Target, a PAS domain-containing protein from Sporomusaceae (possibly a single domain of it): MIDSKIIDSFHLMWGNFPEPVCLINKNREILAVNQASRKIGREPGVRCIDFGTPEQHKNCLANKALASQKTTYSKSQAGDKEIIGYWVTVPGHPDIYVHFGIGVTIDYNQPCEGC

Starting design, a 94-residue minibinder: GDEDDEDDEEDDEEEADLSESFAERLLSPNMMDAFRKMARLGRKLQAEGKPEDKEAIAMVKATFRVLRREARRFGKTGPPEYREKFKEMLRILN

The site spans a helical stretch of the target (Ile6, Ser9, Phe10, Leu12, Met13, Trp14), the loop that follows (Phe17, Pro18, Glu19) and a set of strands (including Ile84, Tyr86, Val98 and Ile102). In the starting design, binder helix 2 rests on target Ile84 and Ile102, helix 3 covers the stretch from target Leu12 to Glu19, and helix 4 runs from target Ile6 across to Tyr86.

All structures and binding outcomes here are computed predictions, and none comes from an experiment. Each variant makes swaps in the running best binder and is compared with it.

## Variant 1: positions 41, 58 and 73

Arginine in place of Leu41, threonine in place of Ala58 and methionine in place of Arg73 leave predicted affinity about the same. Arg41 still lies against target Leu12 and Met13 and adds a hydrogen bond to the Leu12 backbone. Thr58 stays on target Pro91, and Met73 makes no lasting contact. Binder Arg25 loses its bond to the backbone of target Glu82, which may offset the gain. The starting design remains the running best.

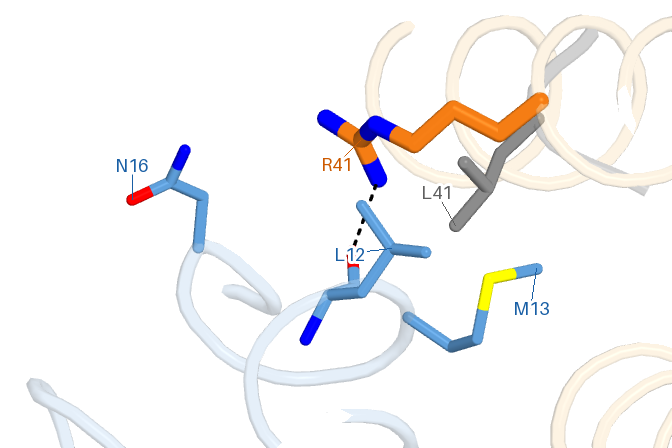
Arginine in place of Leu41 near target Leu12, Met13 and Asn16, with the old side chain gray, the new one orange and target residues blue. In every panel, a dashed line is a polar contact in that particular model; the discussion ignores those that don't recur across predictions.

## Variant 2: positions 16, 30 and 63

With methionine in place of Ala16, glutamate in place of Asn30 and alanine in place of Thr63, the design ranks higher and becomes the running best. Met16 reaches target Ile84, whereas alanine had no stable contact. Glu30 and Ala63 keep the existing contacts with target Pro18 and Trp14, respectively. The added hydrophobic packing is a plausible cause, but binder Glu55 also no longer sits near the like charge of target Asp3, and no swap is tested alone.

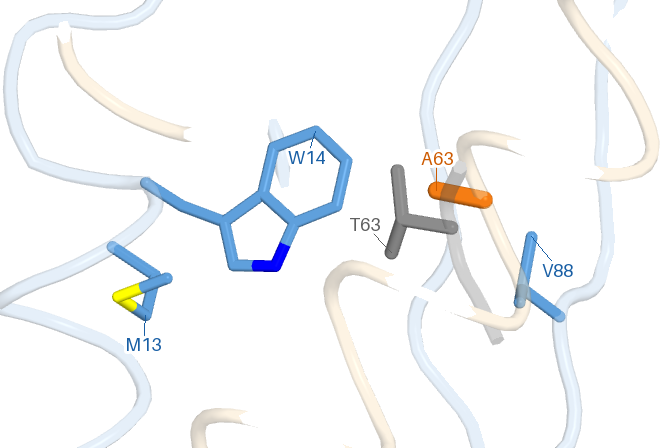
Alanine in place of Thr63, with target Met13, Trp14 and Val88.

## Variant 3: positions 15, 52 and 67

Glycine in place of Glu15, arginine in place of Glu52 and aspartate in place of Leu67 rank far lower and are dropped. The variant cannot be placed reliably on the target, so any explanation rests on the old contacts. Glu52 lay against target Lys5, which arginine could repel. Leu67 grazed target Ile102, a nonpolar neighbor ill suited to aspartate. Glu15 only brushed target Lys75, but glycine may loosen binder helix 1.

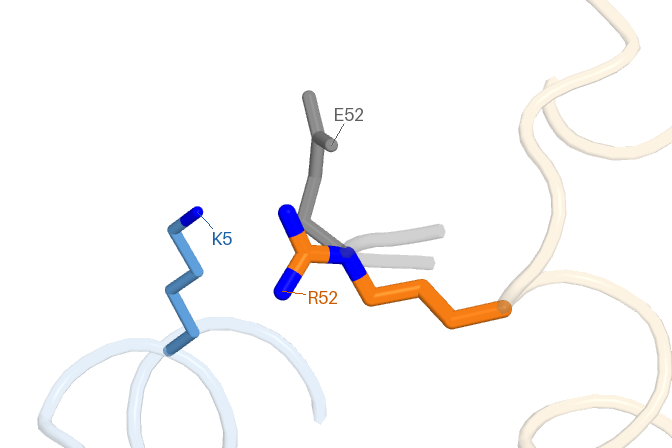
Arginine in place of Glu52 near target Lys5, with the variant laid onto the earlier design's pose.

## Variant 4: positions 25 and 31

Histidine in place of Arg25 and tryptophan in place of Met31 are predicted to impair binding. In the running best, Arg25 forms a salt bridge with target Glu19 and hydrogen bonds to target Thr105 and the Pro18 backbone. His25 trades these for contact with target Gly103. Trp31 touches the same target residues as methionine (Phe17, Pro18, Glu19 and Ile102), though its rigid ring may fit them less well. Either swap could be responsible, and neither is kept.

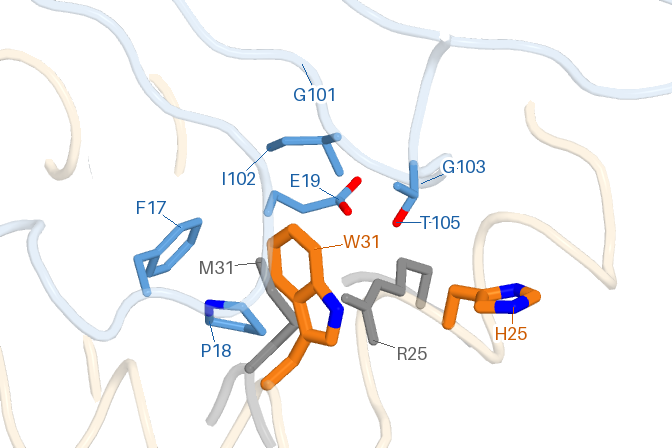
Tryptophan in place of Met31 and histidine in place of Arg25, with target Phe17, Pro18, Glu19, Ile102, Gly103 and Thr105.

## Variant 5: positions 16, 55 and 60

The ranking hardly moves with isoleucine in place of Met16, aspartate in place of Glu55 and leucine in place of Val60. Ile16 loses the contact with target Ile84, Asp55 gains a hydrogen bond to target His93, and Leu60 stays on target Met13. The loss and gain may cancel, or both may be small. Variant 2 remains the running best.

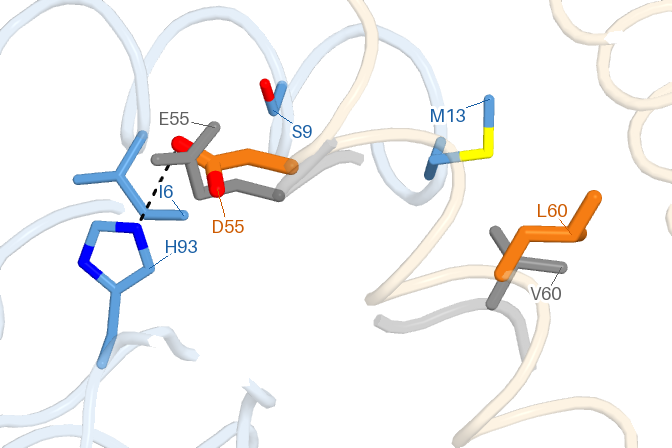
Aspartate in place of Glu55 and leucine in place of Val60, with target Ile6, Ser9, Met13 and His93.

## Variant 6: positions 14 and 15

Tyrosine in place of Glu14 and arginine in place of Glu15 make no clear difference to predicted binding and are not kept. Tyr14 only skims target Tyr73, where glutamate rested, and Arg15 loses a faint contact with target Lys75. These positions appear to contribute little.

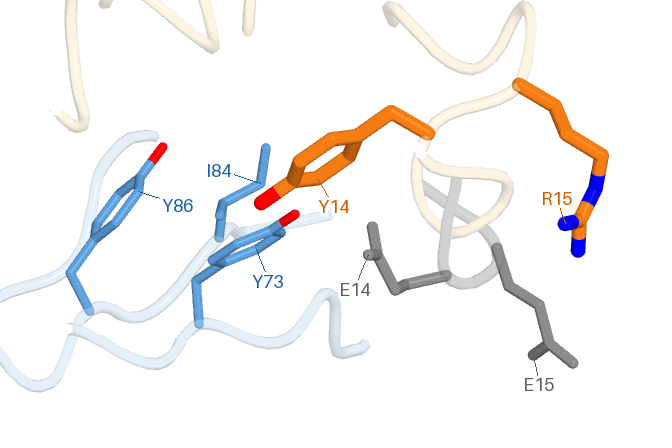
Tyrosine in place of Glu14 and arginine in place of Glu15 near target Tyr73, Ile84 and Tyr86, with the old binder laid onto the new pose.

## Variant 7: positions 14, 25 and 30

A variant with aspartate in place of Glu14, alanine in place of Arg25 and leucine in place of Glu30 ranks about level with the running best, which stays. Asp14 lets go of target Tyr73. Ala25 gives up arginine's salt bridge and hydrogen bonds and touches target Tyr108, while Leu30 contacts target Ile106 as well as Pro18. New packing may compensate, or arginine's bonds may be worth less than they appear.

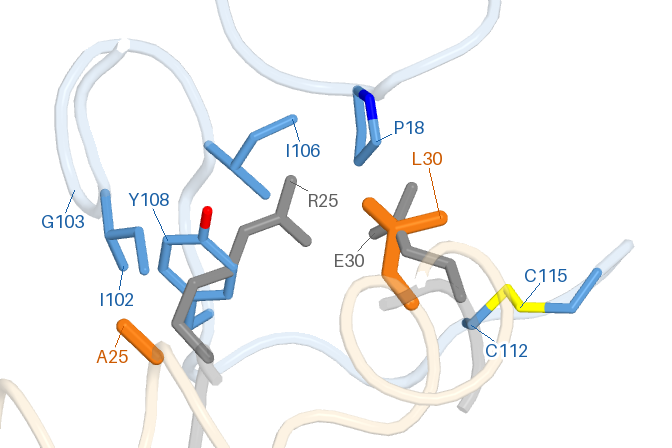
Alanine in place of Arg25 and leucine in place of Glu30, with target Pro18, Ile102, Gly103, Ile106 and Tyr108.

## Variant 8: positions 34 and 45

Predicted affinity is lower with glutamine in place of both Ala34 and Leu45, and the swaps are dropped. Ala34 sat against target Pro18, whereas Gln34 merely grazes target Asn16. Gln45 loses leucine's light touch on target Leu12 and Met13. The binder also shifts, and its Met31 leaves target Glu19. One reading is that position 34 has too little room for glutamine, although losing Leu45 could also unsettle the binder.

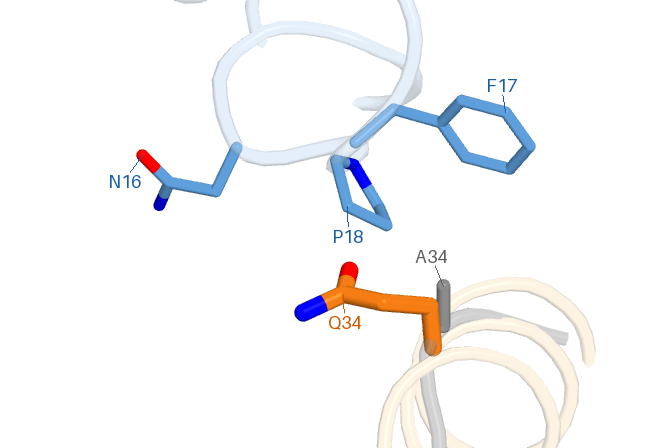
Glutamine in place of Ala34, with target Asn16, Phe17 and Pro18.

## Variant 9: positions 17, 30 and 55

Proline in place of Asp17, valine in place of Glu30 and aspartate in place of Glu55 leave the ranking essentially unchanged. The Pro17 backbone hydrogen bonds to target Lys75, Val30 stays on target Pro18, and Asp55 again bonds to target His93. The added bonds bring no evident benefit, perhaps because they compete with water, and the swaps are set aside.

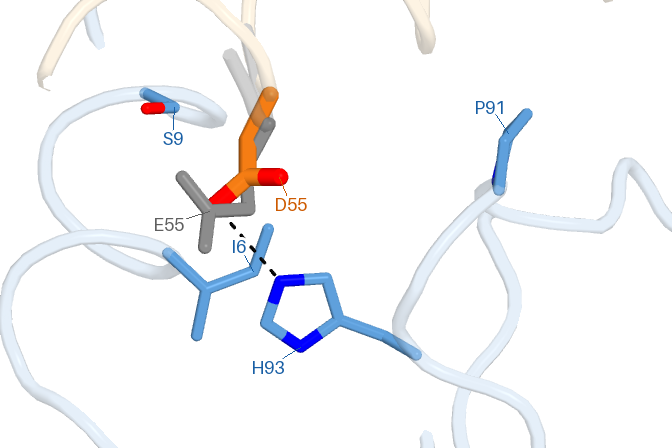
Aspartate in place of Glu55, with target Ile6, Ser9, Pro91 and His93.

## Variant 10: positions 59 and 70

With leucine in place of Met59 and aspartate in place of Glu70, the design is predicted to bind about as tightly as before. Leu59 keeps target Ile6, Phe10 and Val90, exchanges Val98 for Ser9, and makes a backbone hydrogen bond to target Trp14. Asp70 bonds to target Tyr86, which glutamate hardly reached. The nonpolar patch around position 59 seems to accept either hydrophobic side chain. Neither swap is kept.

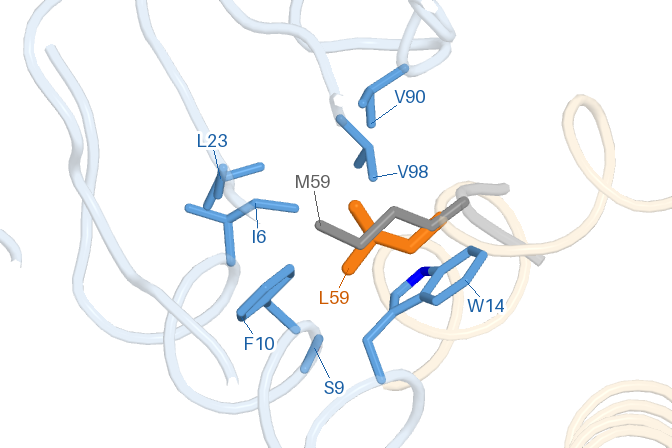
Leucine in place of Met59 among target Ile6, Ser9, Phe10, Trp14, Val90 and Val98.

## Variant 11: positions 17, 38 and 60

Predicted affinity holds steady with proline in place of Asp17, glutamine in place of Met38 and leucine in place of Val60. Gln38 stays on target Phe17 but exchanges contact with target Trp14 for a hydrogen bond to the Met13 backbone, apparently an even trade here. Pro17 only brushes target Lys75 and Glu82, and Leu60 remains on target Met13. The running best is unchanged.

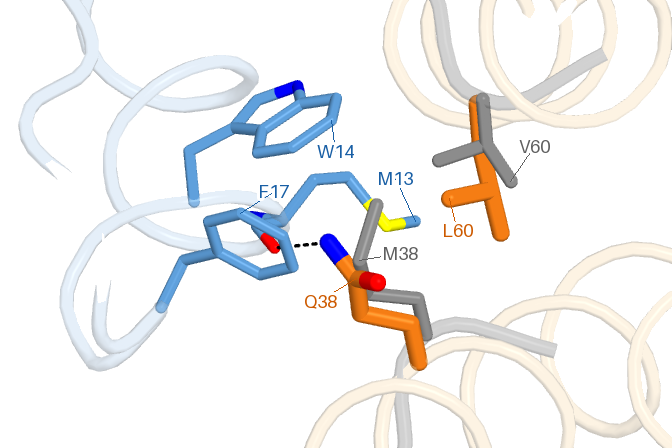
Glutamine in place of Met38 and leucine in place of Val60, with target Met13, Trp14 and Phe17.

## Variant 12: positions 14, 35 and 38

Leucine in place of Glu14, methionine in place of Phe35 and lysine in place of Met38 give a design predicted to bind more weakly, which is dropped. Positions 35 and 38 both lose target Phe17. Lys38 also leaves target Trp14, though it bonds to the Met13 backbone, and Leu14 moves from target Tyr73 to Lys75. Uncovering the aromatic ring of target Phe17 and bringing a charge near it are likely, though unseparated, causes.

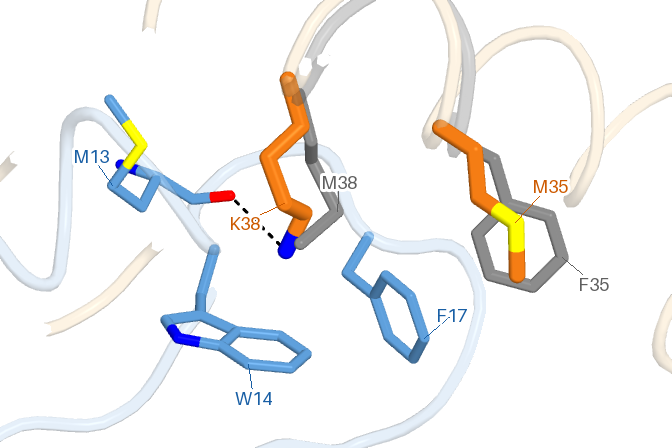
Lysine in place of Met38 and methionine in place of Phe35, with target Met13, Trp14 and Phe17.

## Variant 13: positions 1, 17 and 79

Histidine in place of Gly1, glutamate in place of Asp17 and lysine in place of Pro79 rank about the same and are not carried forward. None of the new residues holds a contact with the target, and of the old ones only Asp17 even grazed it, which fits the flat result.

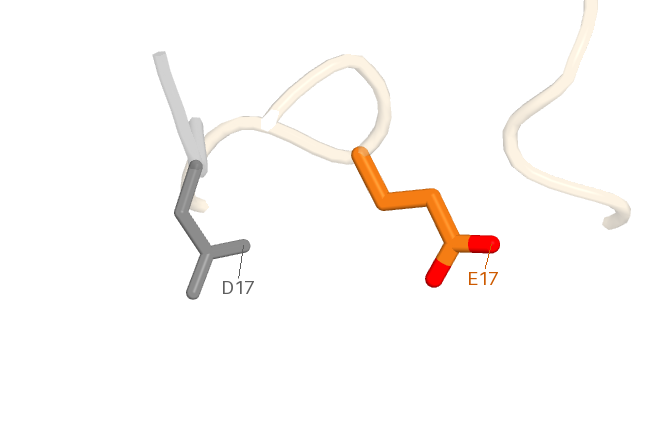
Glutamate in place of Asp17, with the old binder laid onto the new pose and no target residue close enough to draw.

## Variant 14: positions 17 and 25

Leucine in place of Asp17 and alanine in place of Arg25 have little effect on predicted binding. Leu17 has no stable target partner, and Ala25 only skims target Gly103. Arginine's bonds are lost this time without new packing, so they look dispensable. That points toward Trp31 as the problem in variant 4, though a penalty specific to histidine remains possible. Variant 2 is still the running best.

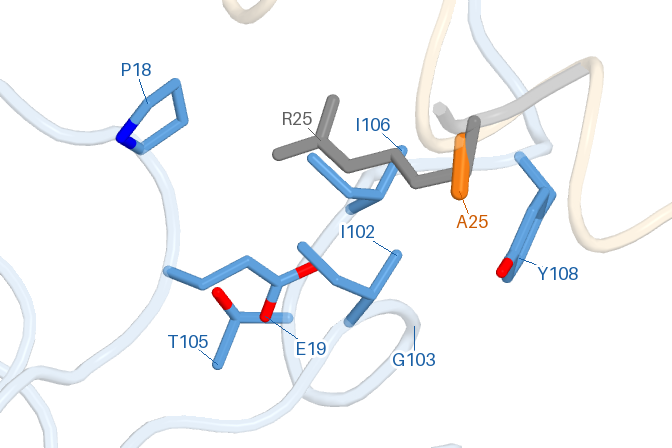
Alanine in place of Arg25, with target Pro18, Glu19, Ile102, Gly103 and Thr105.

## Variant 15: positions 22, 55 and 70

Tyrosine in place of Phe22, aspartate in place of Glu55 and histidine in place of Glu70 are predicted to improve binding, giving a new running best. Tyr22 keeps its ring on target Ile84 and Ile102 and adds a hydrogen bond to target Tyr86. His70 also bonds to that tyrosine and lies against both it and target Tyr73. Nearby, binder Val66 gains contact with target Tyr73, and binder Leu67 with target Tyr86.

Asp55 bonds to target His93, as it did without benefit in variants 5 and 9. The gain therefore more probably arises around target Tyr86, where polar rings can offer both packing and hydrogen bonds.

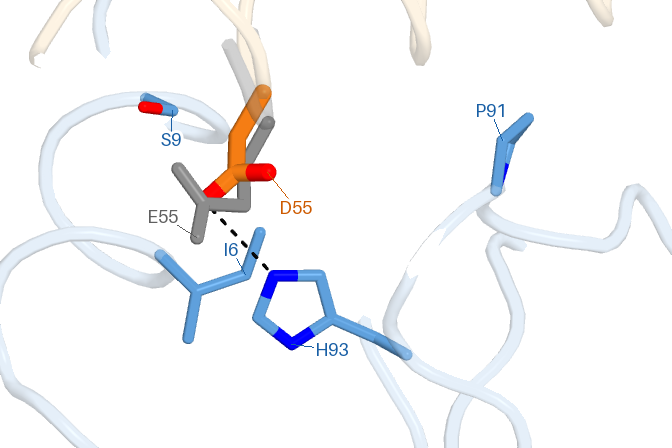
Aspartate in place of Glu55, beside target Ile6, Ser9, Pro91 and His93.

## Variant 16: positions 38 and 93

With glutamine in place of Met38 and methionine in place of Leu93, predicted affinity is higher, and both swaps join the running best. Gln38 again leaves target Trp14, keeps Phe17 and bonds to the Met13 backbone. Position 93 has no steady target contact before or after. Since Gln38 made the same contacts in variant 11 with no gain, contacts alone do not explain the result.

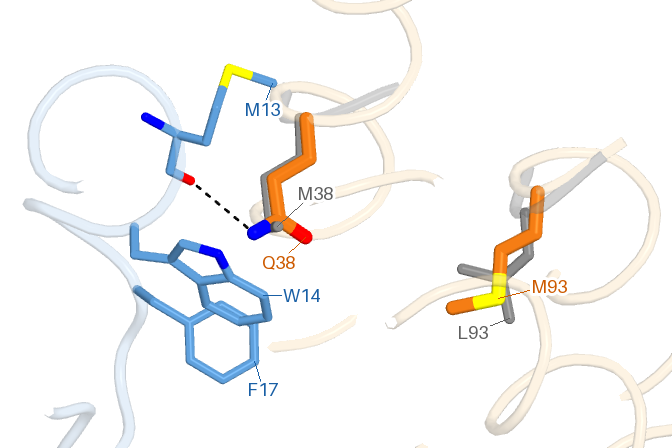
Glutamine in place of Met38 and methionine in place of Leu93, with target Met13, Trp14 and Phe17.

## Variant 17: positions 10 and 82

Aspartate in place of Glu10 and phenylalanine in place of Tyr82 rank on a par with the running best and are not kept. Asp10 just grazes target Tyr73, and binder position 82 stays off the interface. Elsewhere, binder Met31 gains contact with target Ile102 while binder Ser19 loses a hydrogen bond to target Glu82, with no apparent net effect.

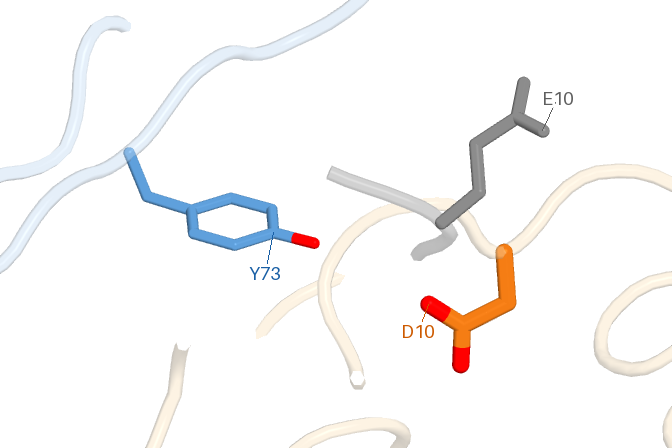
Aspartate in place of Glu10, with target Tyr73.

## The resulting design

Variant 16 is the best overall, ranking far higher than the start with a confidently predicted interface. It carries Met16, Glu30 and Ala63 from variant 2, Tyr22, Asp55 and His70 from variant 15, and its own Gln38 and Met93.

Final sequence: GDEDDEDDEEDDEEEMDLSESYAERLLSPEMMDAFRKQARLGRKLQAEGKPEDKDAIAMVKAAFRVLRRHARRFGKTGPPEYREKFKEMLRIMN

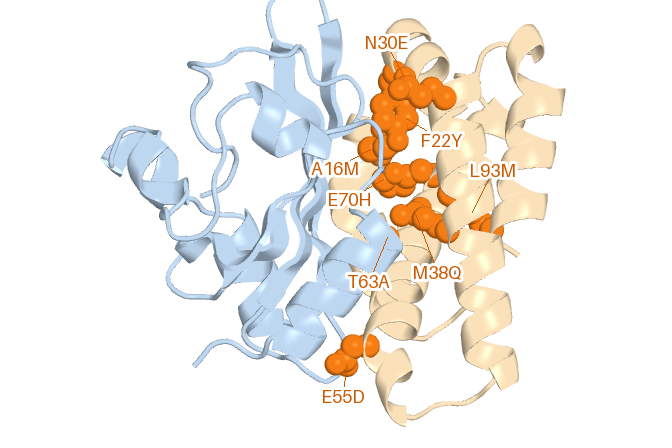
The whole final complex, with the target pale blue, the binder pale orange and side chains that differ from the start as orange spheres.

## What this target wants

The predictions favor broad nonpolar coverage with well-placed hydrogen bonds, although grouped swaps make each preference an inference. Against target Phe17 and Pro18, they favor flexible Met31, small Ala34 and aromatic Phe35 on the binder, plus an uncharged glutamine or methionine at 38. Along the target's helix, they accept methionine or leucine at binder position 59, valine or leucine at 60, and either acidic residue at 55. On the strands, they favor a long hydrophobic side chain at 16 that reaches target Ile84, and hydrogen-bonding rings at 22 and 70 around target Tyr86.

The predictions disfavor variants that add bulk at binder position 31 or 34, or that uncover target Phe17 while placing lysine at 38. The strongest warning is against combining glycine at 15, arginine at 52 and aspartate at 67. Variants that change positions 14 and 17 bring no predicted gain, the salt bridge from binder Arg25 appears optional, and an extra hydrogen bond often leaves predicted affinity where it was.